# Reading a nanobody's interface, swap by swap

The starting design is a 122-residue nanobody modelled against a pyridoxamine 5'-phosphate oxidase family protein from Micrococcaceae. Every structure and effect on binding here comes from computation, and none was measured.

Target sequence: MSVEITDHMAKVLDEQLAFIATSSSDGAPNIGPKGSIGVLDDTALIYDETTGGQTLDNIQEGSQIVIAVVDRQWKNGYRFTGRAEILDAGDIFDQRVAARKARGKTPQICSVLIHLDDISTFRPV

Starting nanobody: QVQLQESGGGLVQAGDSLRLSCTTSGSTFSIYRMGWFRQAPGEEREFGASIISTGITRYADSVKGRFTISRDNAKNTVYLQMNSLKAEDTAVYYCAAAAAGVKIGDRGAFYWGQGTQVTVSS

The predicted pose of the binder on its target:
């Protein structure tokens, strides 16, 4: 089975704040906003972990990732489910380090690449 | 560091086509997200089109169906083919580059070209 990010999904992800959900190894849920979540390619999303925290801890324990985003103007929403790959070296990581430096920010701890397994749609109204 | 150089702007008549080019300097061009923005007199710079490394494109509603963004990674070049031009397409067109996965709305993370003028007479 394959999933592909469509034009409209990319538009919503570009324009709206997305929320990322993870769970600890004992099942405790965690959800928070991640302003840097963006489209890497047609099957993957990416964001940066700057200070760490429960989301990163859960990912390091093998958590599945769910990302939700809503375009309330269009009354559409998307839920992206995937698995994490932590990037702390290589061209993608280095390029994102440089982008943060250009904005006067320190390097992120890591970038999290989310390999998508499923995409579902919903109407939040 | 990324340096961007636009070319191909000019004066055309409504209904004409025009192709803009933007060359970049940088060893990792192939993984940048590339885009074209435009700014009409007295207006804010607005999104036109973007293309990611694998070729996925995104368009503003105002240009969808008329404009086509493409990239040639071997030449470190991104193009904007503009068809069926209208007077309201008159603007300075800016090439933009961002690190892989950066959102269109995160404009502080973009590198910008100097812009090229497109003028469409009716």
């Amino acid at each position: 089975m394959s999933v592909e990010i469509t034009d409209h999904m990319a538009k919503v992800l570009d324009e709206q704040l997305a929320f990322i959900a993870t769970s600890s190894s004992d099942g405790a849920p965690n959800i928070g906003p991640k302003g840097s979540i963006g489209v890497l390619d047609d099957t993957a999303l990416i964001y940066d972990e700057t200070t760490g925290g429960q989301t990163l801890d859960n990912i390091q324990e093998g958590s599945q990732i769910v990302i939700a985003v809503v375009d309330r103007q269009w009354k559409n929403g998307y839920r992206f489910t995937g698995r994490a790959e932590i990037l702390d070296a290589g061209d993608i990581f280095d390029q994102r380090v440089a982008a943060r430096k250009a904005r006067g920010k320190t390097p992120q701890i890591c970038s999290v690449l989310i390999h998508l397994d499923d995409i579902s749609t919903f109407r939040p109204v | 560091q990324v340096q961007l150089q636009e070319s191909g702007g000019g004066l055309v008549q409504a209904g004409d086509s025009l192709r803009l080019s933007c060359t970049t300097s940088g060893s990792t061009f192939s993984i940048y997200r590339m885009g074209w923005f435009r700014q009409a007199p007295g207006e804010e710079r607005e999104f036109g089109a973007s293309i990611i490394s694998t070729g996925i494109t995104r368009y503003a509603d105002s240009v969808k169906g008329r404009f086509t963004i493409s990239r040639d990674n071997a030449k470190n070049t991104v193009y904007l083919q503009m068809n069926s031009l209208k007077a309201e397409d008159t603007a300075v067109y800016y090439c933009a580059a961002a690190a892989a996965g950066v959102k269109i709305g995160d404009r502080g993370a973009f590198y910008w070209g100097q812009g090229t003028q497109v003028t469409v007479s009716s």

Numbering runs sequentially along each chain, not by an antibody scheme. Of the nanobody's binding loops, CDR1 rests on the target helix carrying Asp91 and Gln95. CDR2 reaches target Asp41 and Asp42 and another helix, carrying Asp14. CDR3 touches both helices. Each variant is made from the running best and compared with it.

## Around the target's Asp14 helix

Problem: The first variant changes arginine 33 to phenylalanine, arginine 58 to leucine and glycine 101 to asparagine. Both arginines form salt bridges with target Asp14, Arg58 also pairs with target Glu15, and Gly101 grazes the target strand around Val39. Is this a gain or a loss for predicted binding?

Solution: Seemingly a large loss, with no reliable placement for the nanobody. Stripping positive charge from an acidic patch may hurt, as may crowding at position 101, but the swaps cannot be judged separately.

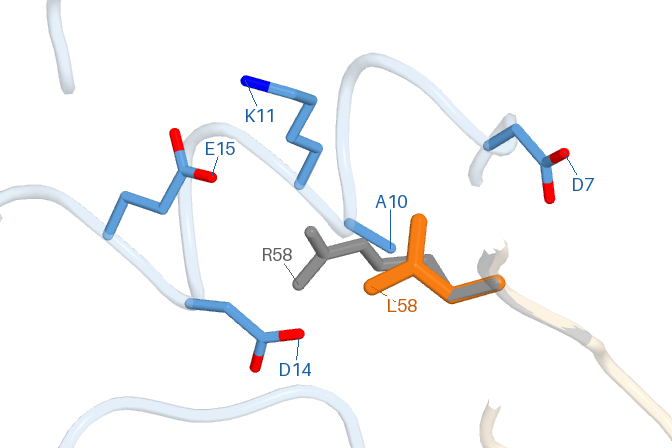
Arginine 58 to leucine, laid onto the earlier pose near target Asp14 and Glu15, with the old side chain gray, the new one orange and target residues blue. The close-ups each come from a single predicted structure, whose polar contacts are dashed; the discussion ignores those that don't recur across predictions.

Problem: Binder Lys103 lies against target Asp14 and hydrogen-bonds to the backbone of target Gln16 and Gly35. Does lysine 103 to valine leave predicted affinity intact?

Solution: No, it drops. Valine still touches Asp14, but the hydrogen bonds vanish. Lysine's long reach and amino tip probably matter, since a short hydrocarbon cannot donate bonds to backbone oxygens.

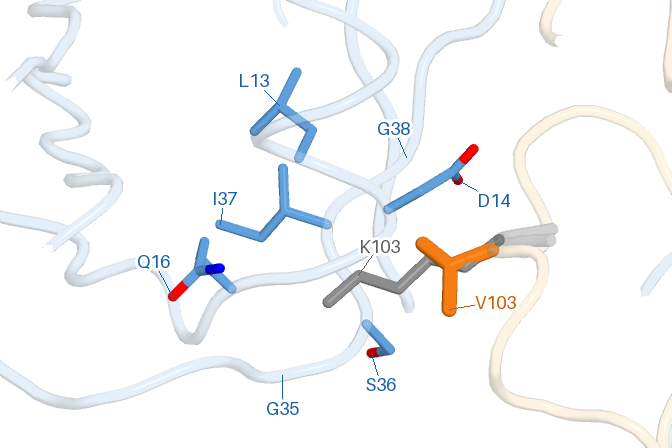
Lysine 103 to valine, with target Asp14, Gln16 and Gly35.

Problem: Binder Ile104 leans on target Asp14 and hydrogen-bonds to it through its own backbone. With isoleucine 104 to tyrosine, is modelled binding tightened or loosened?

Solution: Loosened, by the look of it, and the pose becomes uncertain. The bulky ring may not fit where the backbone approaches the target so closely.

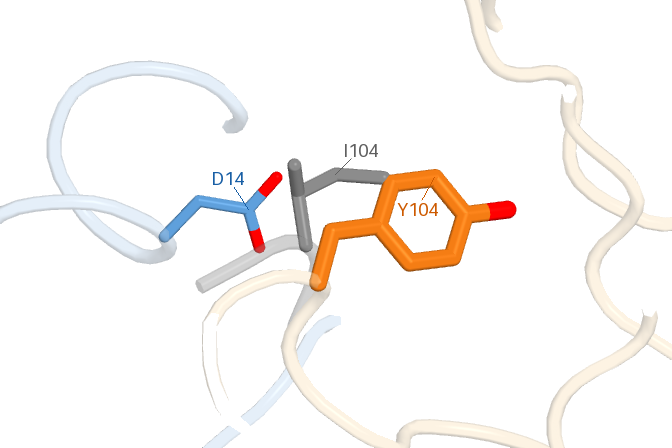
Isoleucine 104 to tyrosine beside target Asp14.

Problem: Now take isoleucine 31 to leucine, threonine 54 to isoleucine and arginine 58 to leucine. Ile31 touches target Asp91, Ile92 and Gln95, Thr54 touches target Asp41, and Arg58 pairs with target Asp14 and Glu15. Would you expect a gain or a loss in binding?

Solution: The prediction is a large loss, without a trustworthy pose. Hydrocarbon side chains at 54 and 58 would leave nearby target acids without polar partners, a plausible cause that this variant does not isolate.

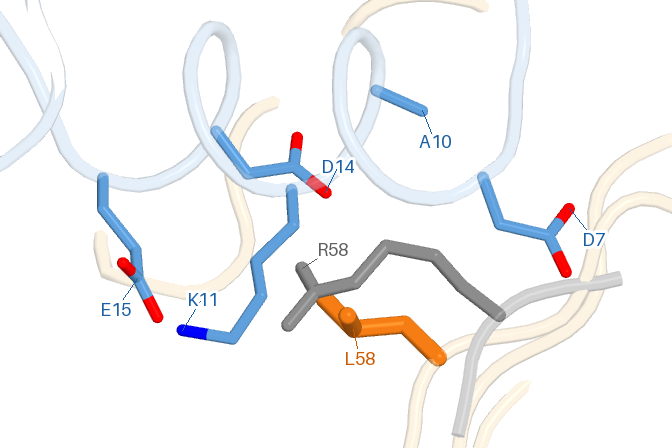
Arginine 58 to leucine, with target Ala10, Lys11, Asp14 and Glu15.

## The Gln95 helix and the Asp41 edge

Problem: Binder Gly108 only brushes target Arg103. Does glycine 108 to serine leave computed affinity intact?

Solution: Yes, it is about the same. Serine makes fuller contact with Arg103, but this extra touch apparently adds little. Gly108 stays.

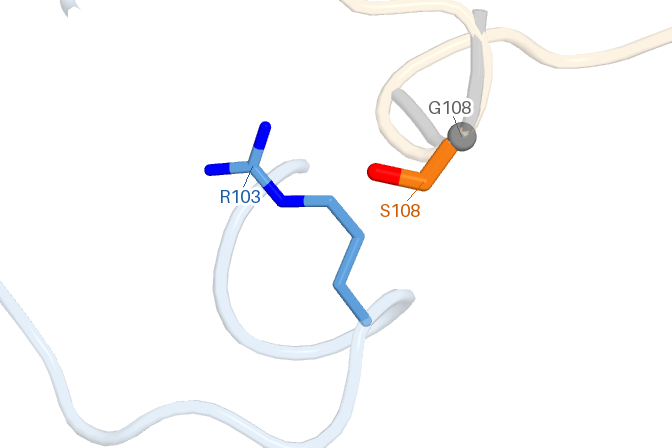
Glycine 108 to serine beside target Arg103.

Problem: Binder Thr28 hydrogen-bonds to target Gln95. With threonine 28 to valine, is predicted binding tightened or loosened?

Solution: Loosened, it appears, and no dependable pose emerges. Valine has nearly threonine's shape but lacks its hydroxyl, which points to the hydrogen bond as the useful feature.

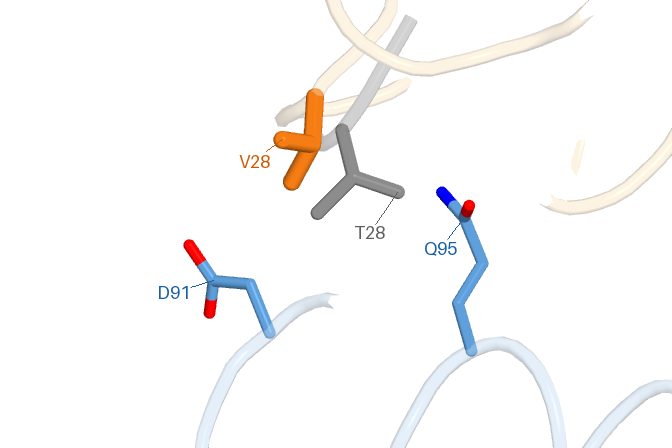
Threonine 28 to valine near target Asp91 and Gln95.

Problem: Binder Thr54 rests against target Asp41, on a strand. Is threonine 54 to arginine a gain or a loss for modelled binding?

Solution: Seemingly a gain, and this becomes the running best. Arginine keeps the contact and adds a salt bridge to Asp41, so complementary charge is the likely reason. Nearby, binder Ile52 shifts from target Asp41 to Val39, and the backbone of binder Thr57 gains a hydrogen bond to target Asp7.

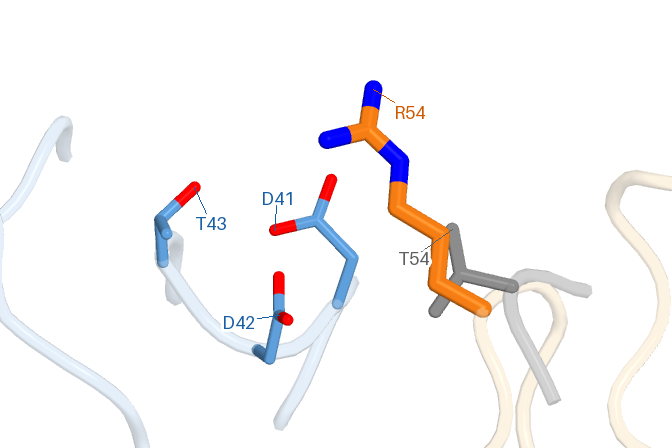
Threonine 54 to arginine, with target Asp41, Asp42 and Thr43.

Problem: The next swaps are isoleucine 31 to serine, threonine 57 to arginine and tyrosine 111 to arginine. Ile31 touches target Asp91 and Gln95, Thr57 bonds to target Asp7 through backbone and side chain, and Tyr111 skims target Ala98. Does predicted affinity stay intact?

Solution: Yes, roughly, so the running best is unchanged. Ser31 hydrogen-bonds to Gln95, Arg57 keeps only the backbone bond, and Arg111 finds no lasting partner. Binder Arg58 also stops nestling against target Asp14. These positions may be tolerant, or gains and losses may cancel.

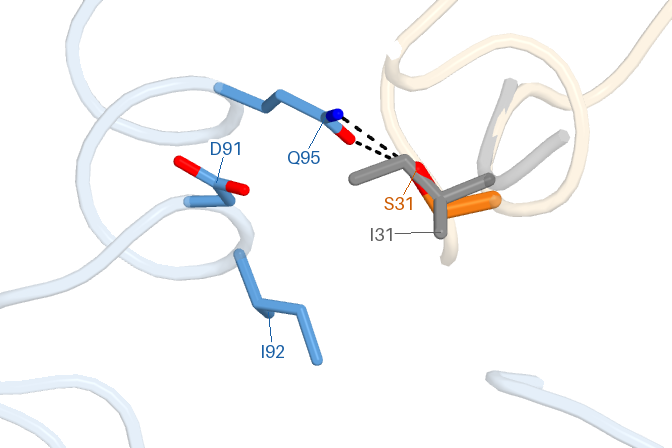
Isoleucine 31 to serine, with target Asp91, Ile92 and Gln95.

## Where CDR2 and CDR3 meet the target

Problem: Consider isoleucine 56 to serine, arginine 58 to tyrosine and isoleucine 104 to valine. Ile56 contacts target Ile5 and Asp42, Arg58 pairs with target Asp14 and Glu15, and Ile104 touches Asp14. Is computed binding tightened or loosened?

Solution: Greatly loosened, by the look of it, with the nanobody's placement in doubt. Shrinking both isoleucines may remove useful packing, though no single swap can be blamed.

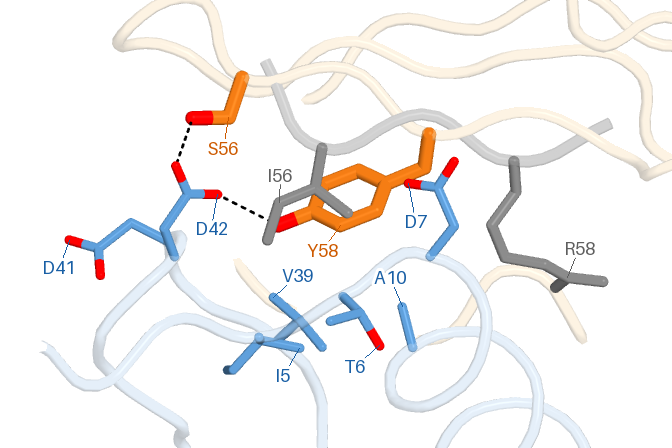
Arginine 58 to tyrosine and isoleucine 56 to serine, with target Ile5, Asp7, Ala10 and Asp42.

Problem: This variant has arginine 54 to glutamate, aspartate 106 to glycine and alanine 109 to asparagine. Arg54 pairs with target Asp41, Asp106 pairs with target Arg103, and Ala109 touches target Ala99 and Arg103. Is a gain or a loss in binding predicted?

Solution: Seemingly a large loss, and the model settles on no convincing pose. Glutamate would face another acid and glycine cannot form a salt bridge, so broken charge pairing probably contributes.

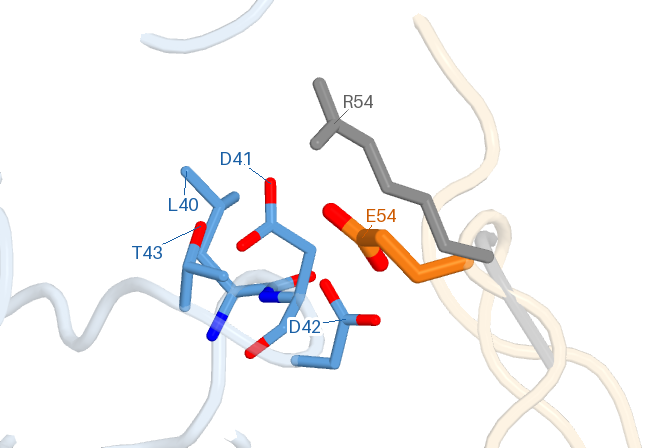
Arginine 54 to glutamate, laid onto the earlier pose near target Asp41 and Asp42.

Problem: Take serine 53 to alanine, lysine 103 to glycine and alanine 109 to glycine. Ser53 grazes target Leu40 and Asp41, Lys103 bonds to the target backbone beside Asp14, and Ala109 meets target Ala99 and Arg103. Is expected affinity left intact?

Solution: No, it falls sharply. Ala53 settles against Asp41, but both glycines make only faint contact. Losing the lysine's hydrogen bonds is the leading suspect, given the earlier result with valine.

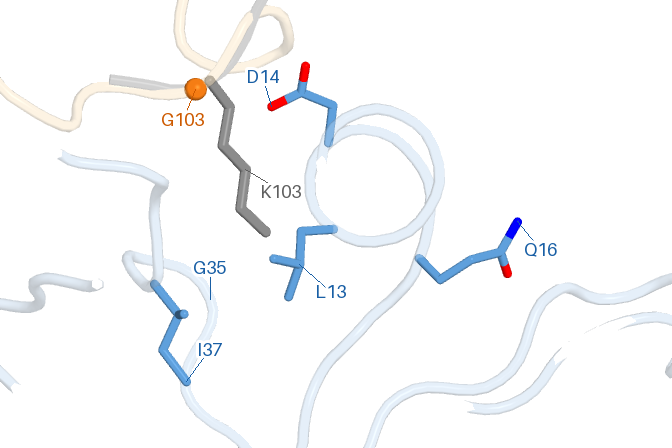
Lysine 103 to glycine, with target Asp14, Gln16 and Gly35.

Problem: Here the swaps are glycine 101 to proline, lysine 103 to arginine and glycine 108 to serine. Gly101 shares a backbone hydrogen bond with target Val39, Lys103 bonds to the backbone of target Gln16 and Gly35, and Gly108 brushes target Ala102 and Arg103. Is predicted binding tightened or loosened?

Solution: Much loosened, it seems, with no credible pose. Ser108 was harmless alone, so suspicion falls on the others. Proline restricts the backbone and lacks an amide hydrogen, while arginine's broad tip may not fit where lysine's does.

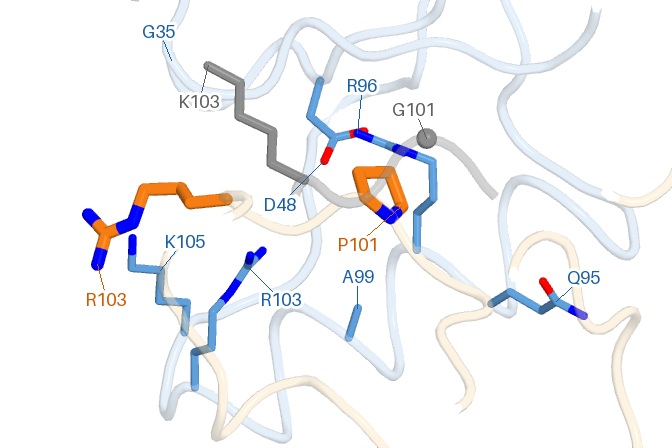
Lysine 103 to arginine and glycine 101 to proline, laid onto the earlier pose, with target Gly35, Asp48, Gln95 and Arg96.

## Near the target's Arg96 and Asp14

Problem: Now come glycine 55 to serine, alanine 99 to leucine and alanine 109 to glycine. Gly55 has no consistent contact, binder Ala99 touches target Gln95 and Arg96, and Ala109 touches target Ala99 and Arg103. Would you call this a gain or a loss for modelled binding?

Solution: Seemingly a large gain, and all three swaps are carried forward. Leu99 lies against Arg96, Ser55 skims target Ile5, Asp7 and Asp42, and Gly109 just brushes Arg103. Binder Thr28, Tyr32 and Ser53 gain hydrogen bonds to target Asp91, Gln95 and Asp42 respectively, while binder Arg58 loses its packing against target Asp14. The loops may be seating better overall, but the credit cannot be divided.

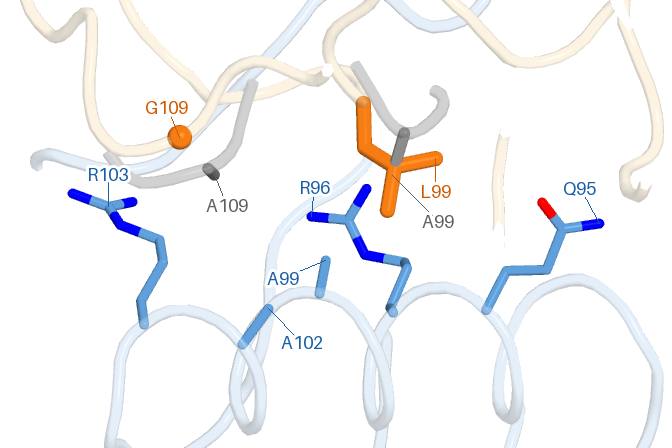
Alanine 99 to leucine and alanine 109 to glycine, with target Gln95, Arg96, Ala99 and Arg103.

Problem: Binder Ala100 sits against target Gly38, and its backbone hydrogen-bonds to target Arg96. Does alanine 100 to tyrosine leave predicted affinity intact?

Solution: No, it drops steeply, and the pose is no longer reliable. The space between the target's strand and helix is probably too tight for a ring.

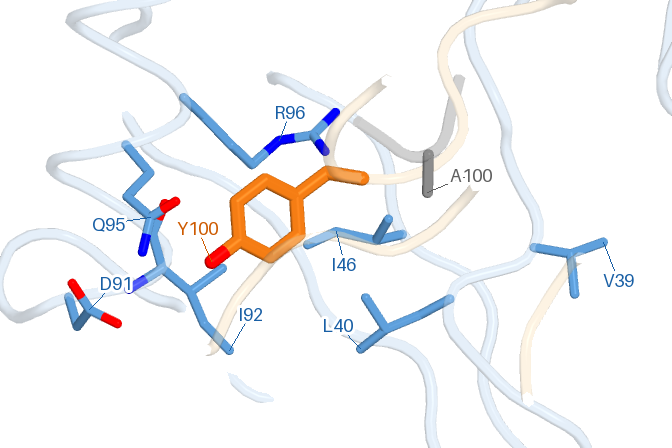
Alanine 100 to tyrosine, laid onto the earlier pose among target Val39, Leu40, Ile92 and Arg96.

Problem: Consider serine 27 to alanine, arginine 58 to tyrosine and tyrosine 111 to asparagine. Ser27 grazes target Gln95, Arg58 forms salt bridges with target Asp14 and Glu15, and Tyr111 skims target Ala98 and Ala99. Is computed binding tightened or loosened?

Solution: Tightened, by the look of it, so these swaps are kept. Tyr58 lies along target Ala10, Lys11 and Asp14 and hydrogen-bonds to Asp14. Ala27 remains marginal and Asn111 has no steady partner. Binder Arg33 and Ile104 add contacts with Asp14, while binder Lys103 bonds to the backbone of target Gln16 but releases Gly35.

Tyrosine's ring and hydroxyl plausibly replace the salt bridges, though the swap is not isolated. It also appeared in a variant that fared badly, so the surrounding sequence seems to matter.

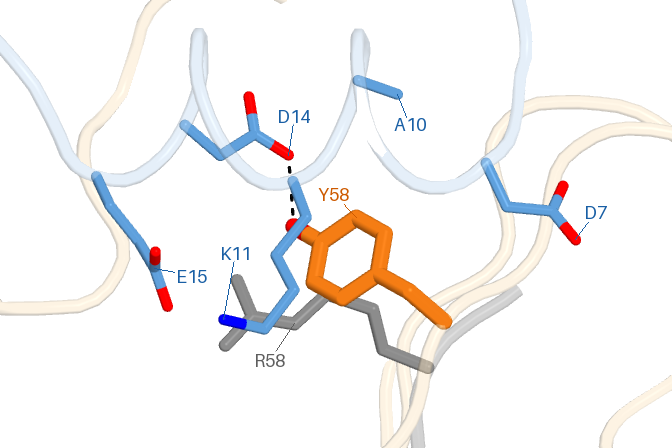
Arginine 58 to tyrosine, with target Ala10, Lys11, Asp14 and Glu15.

## What this target asks of a binder

That last variant is the overall best, with a confidently modelled interface and predicted binding far better than the start. It carries Ala27, Arg54, Ser55, Tyr58, Leu99, Gly109 and Asn111.

Final nanobody: QVQLQESGGGLVQAGDSLRLSCTTSGATFSIYRMGWFRQAPGEEREFGASIISRSITYYADSVKGRFTISRDNAKNTVYLQMNSLKAEDTAVYYCAAALAGVKIGDRGGFNWGQGTQVTVSS

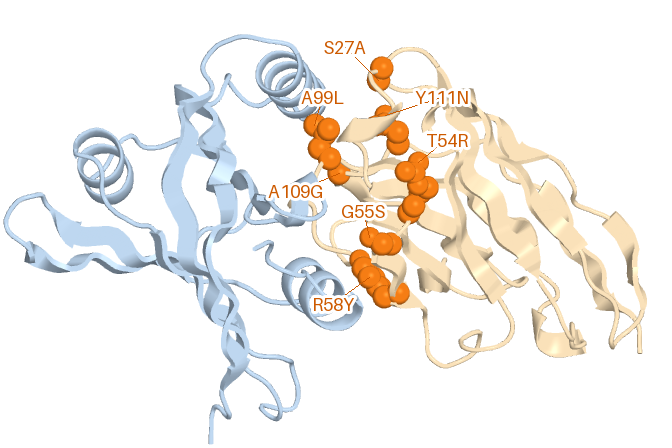
The final complex, with the target pale blue, the binder pale orange and side chains that differ from the start as orange spheres.

The predictions favor surrounding target Asp14 with binder Arg33, Lys103 and Ile104, plus a side chain at 58 that can both pack and hydrogen-bond. Lysine suits position 103, where it ends up bonding to the backbone of target Leu13, Gln16 and Ile37.

Along the target's other helix, they favor a hydroxyl at binder position 28 for Asp91 and Gln95, and a small residue at 100. The best design also sets Leu99 against target Arg96 and Asp106 against target Arg103, though neither was tested alone.

In CDR2, the favored design offers serines at 53 and 55 to target Asp42, and isoleucines at 52 and 56 to target Val39 and Ile5. Arginine at 54 helps when introduced, although its salt bridge to target Asp41 is not among the final contacts.

The predictions argue against bulky rings at binder positions 100 and 104, and against losing the polar tips at 28 and 103. Less certainly, because they come only alongside other swaps, they also disfavor an acid at 54, leucine at 58 and replacing Gly101.